Engineer: The target is the C-terminal domain-containing protein of the transcriptional coactivator p15 (PC4) family, from Ditrysia: MQVVVAVIVTTDQSIEIHHQIKKAKTTQSTRTNDKEPTWVLQGKKLVKVREFKGKCYVDVREFYEKNGELLPGKKGISLTPEQWRKLLSLGDEINETISTLC

The starting binder is a nanobody of 114 residues: QVQLVESGGGLVQAEGSLRLSCLVSGDTLRNSLLGWYRQAPGKQREFVARIIGGGDISYADSVRGRFTISKDNSKKTLYLQMGSLQPEDTAVYYCRLEGRGNYWGQGTQVTVSS

Backbone model:
């Protein structure tokens, strides 16, 4: 039974009224404010899409941990969407060069 | 659409163990940050443990050595193995995914009796 909460709550009858109001919330995930969608590149090197002063950036950056929070470090770069697309367009050439030099 | 569903909570005696699970649907665990947080009555939600897609793991000081976070990508499930439980660990435990979107589960109650 998924509803272990009902077992924990021992006074079912007096709570049934509140049960009707709250039952819609117990089975769903809640999406938070997603102003910084995030992807893990490797370790604490993250890629974020973020807004700053009305403009979007692709931020590629090393993060560090402080008190359970991941905070941006000094090593990284914020790219405009145009710069990001340019970088992607260079991908095949860079990959070929990697194969040749490495 | 991403959904996070926690399970495995319940009532346990002090020094006991529980394993929480968080099933993730609608996304992959691979490139996301995954974590557990908890909220005791009257307190702010606090960080418990985090696993980053490449396997980098962090714990809050209060649980280090007693709790273990892990994941199984094939089952799309995040786990929290809780050992040596104390009454102070009583809280609603939430899983969290930070990826293309940011999501919280609905929470699962853990109650540790003395």

Where do they meet?

Analyst: Numbering runs sequentially along each chain, without an antibody scheme. The binder's Asn31, Gly99, Asn102 and Trp104 form backbone hydrogen bonds with target Val40, Thr38, Thr32 and Thr30, respectively. Binder Leu33 and Ile52 cover a largely hydrophobic patch of target Thr38, Val40, Leu46 and Leu70, while binder Arg50 and Ser58 reach target Glu65. All the structures and binding effects here are computed, and confirming them would take experiments.

Engineer: Call the best design at each point the parent. Will the target be bound less tightly after N31V, S32I and N102H?

Analyst: Yes, far less tightly, by prediction. In the parent, CDR1's Asn31 bonds to target Val40, Ser32 grazes that valine, and CDR3's Asn102 bonds to target Thr32 and Asp34. The mutant has no reliable bound structure, so the loss cannot be traced to one mutation.

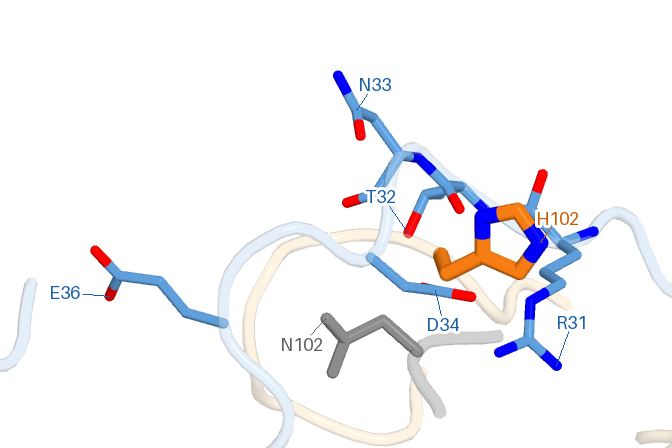
N102H is overlaid on the parent's pose, with the old side chain gray, the new one orange, and target residues including Thr32 and Asp34 blue. Dashes in these pictures mark polar contacts in a single prediction; the description keeps to bonds found in a majority of the models.

Engineer: Imagine a mutant differing from the parent only by L33K and N102V. How does its affinity compare?

Analyst: Predicted affinity is far lower. Binder Leu33, in CDR1, rests against target Thr38, Val40 and Leu46, where burying a lysine's charge is plausibly costly. The mutant's placement is uncertain, though, and N102V may contribute.

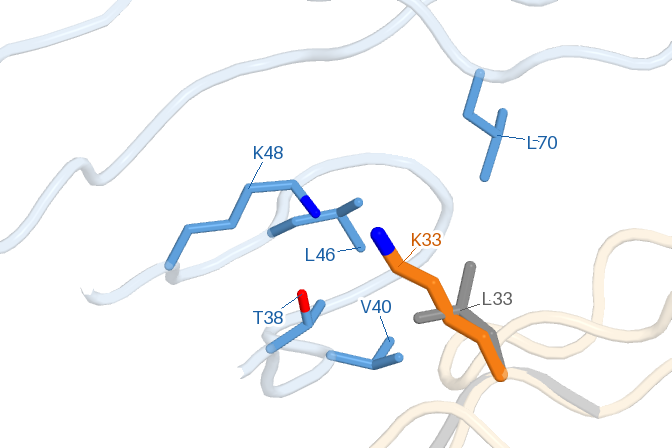
L33K is overlaid on the parent's pose beside target Thr38, Val40 and Leu46.

Engineer: Does binding get worse or better with N31F, L33E and Y103F?

Analyst: Much worse, the prediction says. Glutamate brings the opposite charge to the same patch, phenylalanine adds bulk at binder position 31, and CDR3's Tyr103, which lies against target Arg31, loses its hydroxyl. Charge burial is again a suspect, but there is no dependable pose to check.

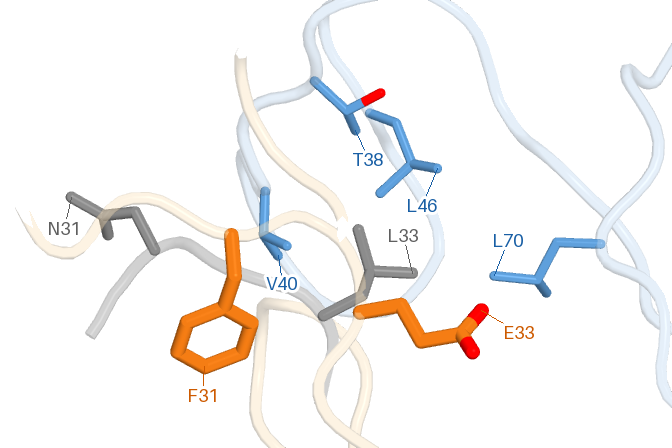
N31F and L33E are superimposed on the parent's pose near target Val40 and Leu46.

Engineer: Will the target be held less tightly after G54D and N102T?

Analyst: No, it is predicted to be held far more tightly, and this mutant becomes the parent. Binder Thr102 keeps the backbone pairing with target Thr32 but drops asparagine's other bonds, and position 54 in CDR2 has no stable contact before or after. Elsewhere, binder Asp56 now meets target Gly43 and Lys44, and binder Glu98 hydrogen-bonds to target Thr38. The loops may settle better, though neither mutation can be credited alone.

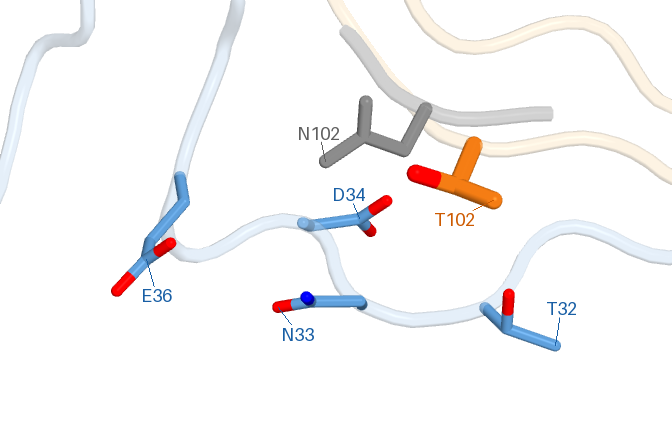
N102T is shown with target Thr32, Asn33, Asp34 and Glu36.

Engineer: Suppose only R100V, T102Q and Y103Q are added. What happens to affinity?

Analyst: It is computed to fall sharply. The parent's Arg100 lies against target Trp39, its Thr102 pairs with target Thr32, and its Tyr103 touches and hydrogen-bonds to target Arg31. Changing all three may unsettle CDR3, but the mutant cannot be placed reliably.

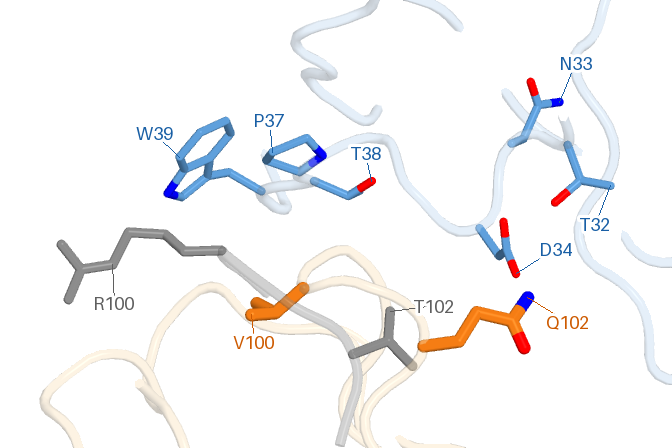
T102Q and R100V appear with target Thr32, Asp34 and Trp39.

Engineer: Is binding worse or better with G53F and T102V?

Analyst: Far worse, as modelled. Binder Gly53 only brushes target Val40, and a phenyl ring may not fit that part of CDR2. Valine keeps the shape of binder Thr102 but lacks its hydroxyl. With no trustworthy pose, either could be responsible.

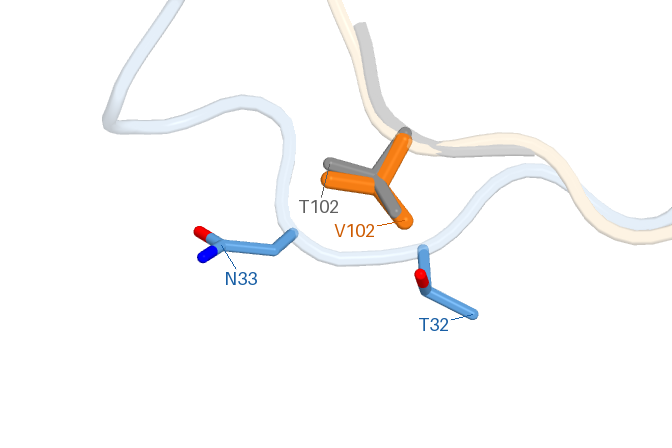
T102V is overlaid on the parent's pose beside target Thr32 and Asn33.

Engineer: Will binding be looser after L33A and Y103V?

Analyst: Yes, it is expected to be much looser. Alanine removes most of the binder side chain covering target Thr38, Val40 and Leu46, and valine removes the ring beside target Arg31. Lost packing is a reasonable inference, although the bound arrangement is unresolved.

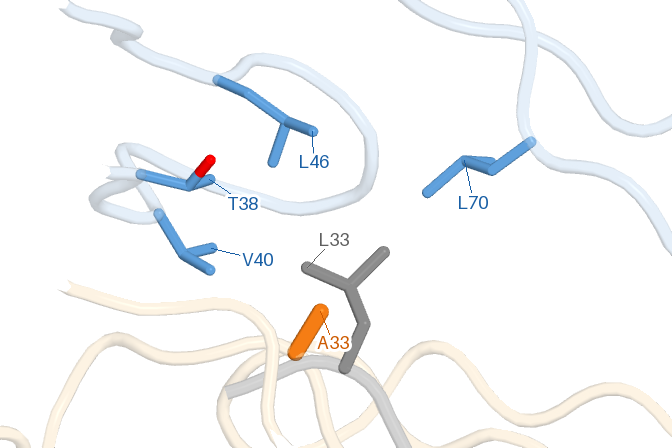
L33A is shown with target Thr38, Val40, Leu46 and Leu70.

Engineer: Picture the parent with just I52Q and T102R. How does its affinity compare?

Analyst: Lower than the parent's, by prediction. Binder Arg102 keeps the backbone pairing and forms salt bridges with target Asp34 and Glu36, though it nears the positive Lys48. In CDR2, Gln52 touches target Gly43 in place of Val40 and Leu70. Binder Leu33 shifts from target Thr38 to Leu70, binder Asp56 leaves target Lys44, and binder Glu98 loses its bond to Thr38. The new salt bridges apparently cannot offset those losses.

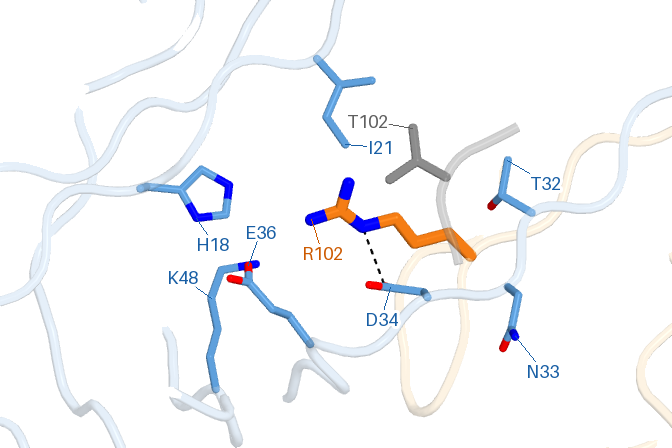
T102R appears with target Thr32, Asp34, Glu36 and Lys48.

Engineer: Do N31L, L33D and Y103V make binding worse or better?

Analyst: Much worse in the prediction, which offers no credible pose. The binder loses its ring at target Arg31, changes the residue paired with Val40, and presents a short, charged aspartate to the hydrophobic patch. That last change fits the pattern of lysine and glutamate at binder position 33, though none is tested alone.

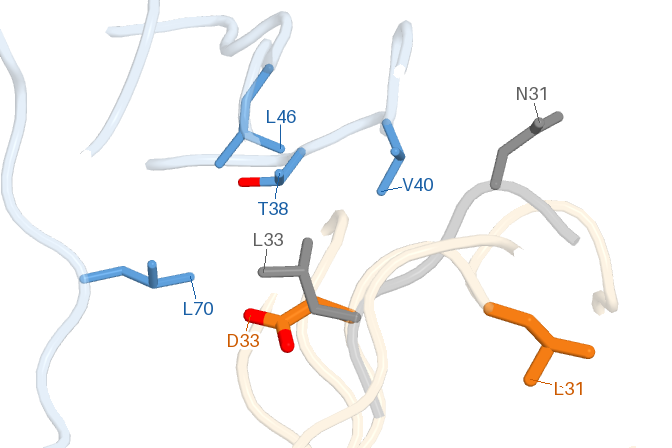
L33D and N31L are superimposed on the parent's pose near target Thr38, Val40 and Leu46.

Engineer: Will the target be bound less tightly after N31Y, S32L and S58H?

Analyst: Yes, modelled binding is far weaker. Binder Tyr31 retains the backbone bond to target Val40, and Leu32 still only skims it. In CDR2, His58 leans on target Glu65 where serine makes a hydrogen bond. These modest changes do not explain so large a drop.

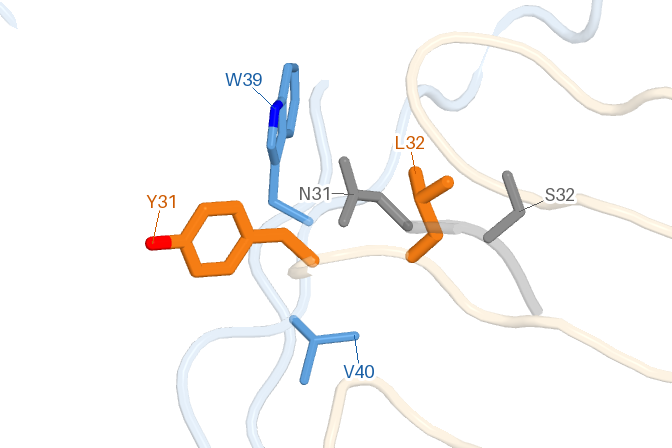
N31Y and S32L are shown beside target Trp39 and Val40.

Engineer: Imagine changing only G99R and T102S. Where does affinity land?

Analyst: Far below the parent's, as computed. Both CDR3 positions keep their backbone pairing, and Ser102 even adds contact with target Thr32. However, binder Glu98 loses its hydrogen bond to target Thr38 and its salt bridge to Lys48. A bulky arginine replacing the adjacent glycine may disturb it.

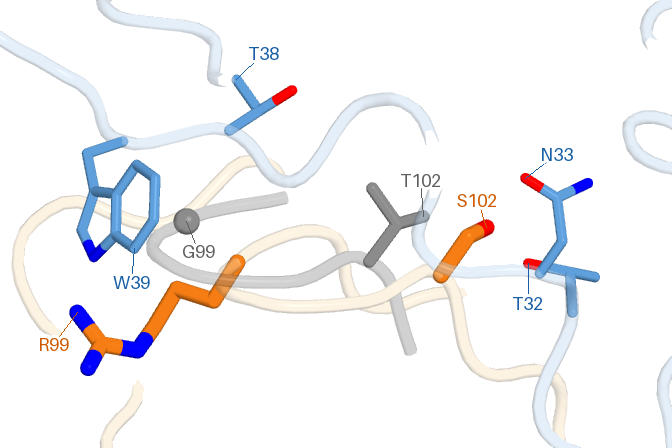
T102S and G99R appear with target Thr32, Thr38 and Trp39.

Engineer: Does binding get worse or better with L33I and E98K?

Analyst: Better, by prediction, and both mutations carry forward. Binder Ile33 stays hydrophobic, touching target Leu46 and Leu70 where leucine touches Thr38, Val40 and Leu46. In CDR3, Lys98 trades glutamate's bonds to target Thr38 and Lys48 for a salt bridge with Asp34 and a hydrogen bond to the Glu36 backbone. Binder Thr102 also gains a hydrogen bond to Asp34. Engaging this acidic loop may outweigh having a positive charge near target Lys48.

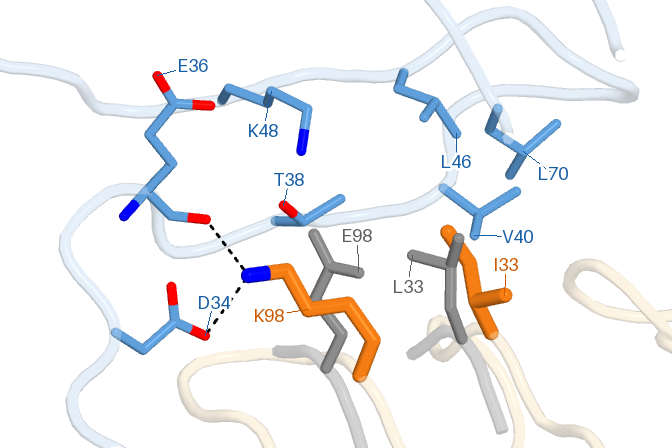
E98K and L33I are shown with target Asp34, Glu36, Leu46, Lys48 and Leu70.

Engineer: Will the hold on the target weaken after I52Q and G101I?

Analyst: Yes, it is predicted to weaken greatly. The parent's Ile52 covers target Val40 and Leu70, while its Gly101 in CDR3 scarcely reaches target Arg31 and Asp34. No reliable pose emerges. Both mutants containing I52Q lose ground, suggesting that position prefers a hydrophobic group, but replacing the glycine could also strain the loop.

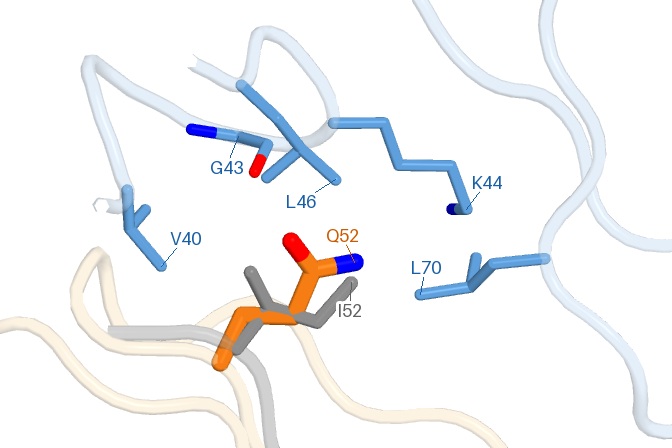
I52Q is overlaid on the parent's pose near target Val40, Gly43 and Leu70.

Engineer: Take a mutant differing only by D56P and Y103G. How does it compare?

Analyst: Expected affinity is roughly unchanged, so the parent stays. In CDR2, Pro56 still touches target Gly43 and Lys44 but loses the salt bridge to that lysine. Binder Gly103 gives up contact with target Arg31, while binder Lys98 no longer sits near target Lys48. Less repulsion may balance the losses, and a ring at position 103 appears dispensable here.

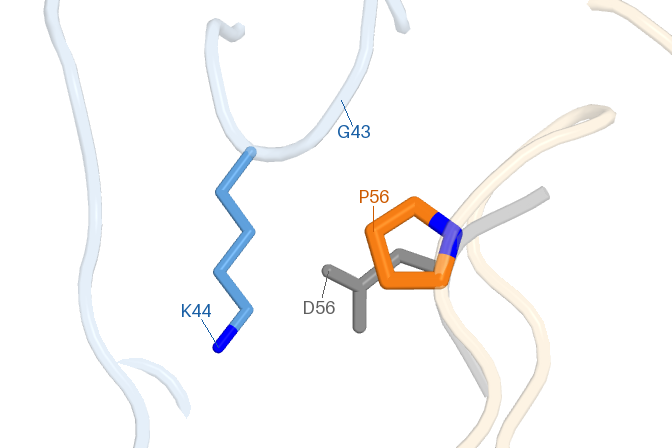
D56P is shown by target Gly43 and Lys44, with the parent overlaid on the mutant's pose.

Engineer: Is binding worse or better with L29I, S58D and Y103W?

Analyst: Better, as modelled, making this the parent. Binder Asp58 forms a salt bridge with target Lys44, although it sits by the negative Glu65, which loses its bonds to binder positions 50 and 58. Binder Trp103 rests on target Arg31 as tyrosine does, and position 29 in CDR1 still has no lasting contact. Binder Ile33 gains packing against target Val40, and binder Ile52 against target Lys44. The new charge pair and closer packing may together explain the gain.

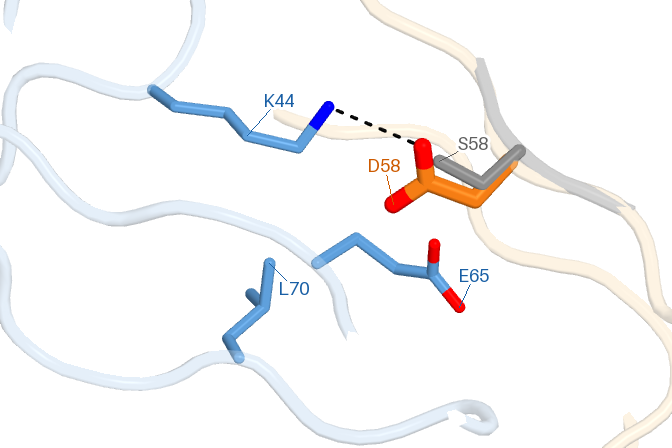
S58D is shown by target Lys44, Glu65 and Leu70, with the parent overlaid on the mutant's pose.

Engineer: Will the target be bound less tightly after R50K and T102V?

Analyst: Yes, less tightly, by prediction. In CDR2, Lys50 keeps the hydrogen bond to target Gly68's backbone but lacks arginine's contact with Leu70. Binder Val102 still pairs with target Thr32 and touches Asp34, but no longer hydrogen-bonds to that aspartate. Both mutations look conservative, yet each removes an interaction.

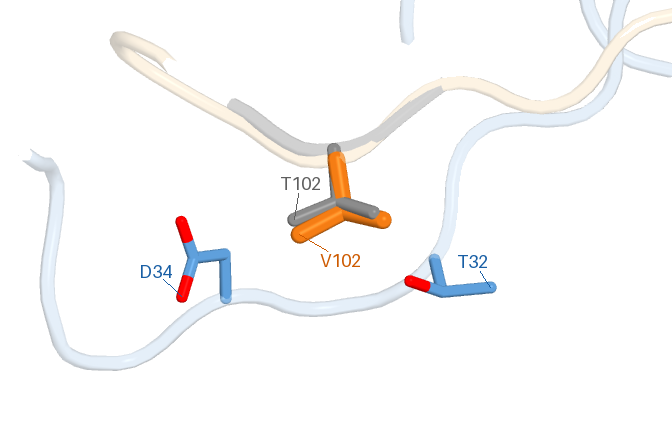
T102V appears by target Thr32 and Asp34, with the parent superimposed on the mutant's pose.

Engineer: Imagine the parent with only K98Q, T102D and W103Y. How does affinity compare?

Analyst: Computed affinity is comparable, and the parent stays. The pose shifts, and binder Gln98 loses lysine's bonds to the acidic loop. Binder Asp102 loses its pairing with target Thr32 and sits near the like-charged Asp34. Binder Tyr103 and Ile33 come away from target Arg31 and Val40, respectively. These contacts do not explain why the prediction holds up.

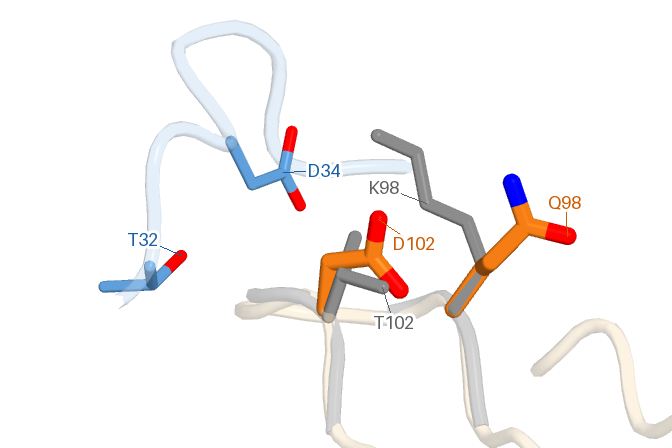
T102D and K98Q appear by target Thr32 and Asp34, with the parent superimposed on the mutant's pose.

Engineer: Which design is best overall?

Analyst: The one carrying L29I, L33I, G54D, S58D, E98K, N102T and Y103W, which has a confidently modelled interface and is predicted to bind far better than the start: QVQLVESGGGLVQAEGSLRLSCLVSGDTIRNSILGWYRQAPGKQREFVARIIGDGDIDYADSVRGRFTISKDNSKKTLYLQMGSLQPEDTAVYYCRLKGRGTWWGQGTQVTVSS

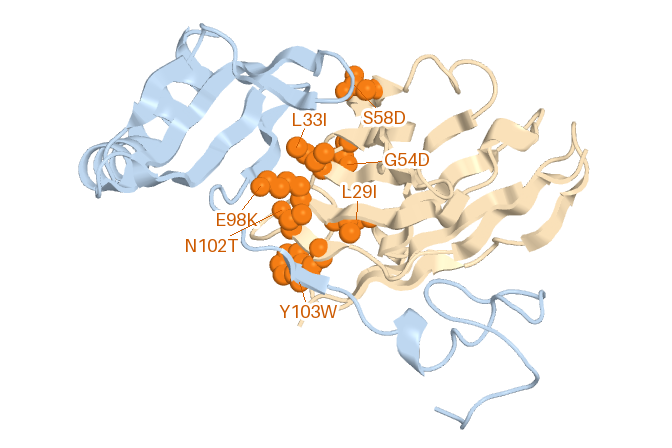
The whole complex shows the target in pale blue and the binder in pale orange, with side chains that differ from the start as orange spheres.

Engineer: What does this target want from a binder?

Analyst: The predictions favor backbone pairing through binder positions 31, 99, 102 and 104, with aliphatic side chains such as isoleucine at 33 and 52 covering target Val40, Leu46 and Leu70. Binder Arg50 adds to that cover, and binder Arg100 rests on target Trp39. Around this core, they favor aspartates at 56 and 58 facing target Lys44, and lysine at 98 with threonine at 102 facing target Asp34. Those polar contacts and the ring at 103 seem negotiable, since some mutants lacking them fare about as well.

Because the mutations come in groups, advice on any single position is an inference. The predictions argue against charge or alanine at binder position 33, glutamine at 52, valine at 102, hydrophobic or aromatic replacements for Asn31, and bulky residues in place of Gly53, Gly99 or Gly101.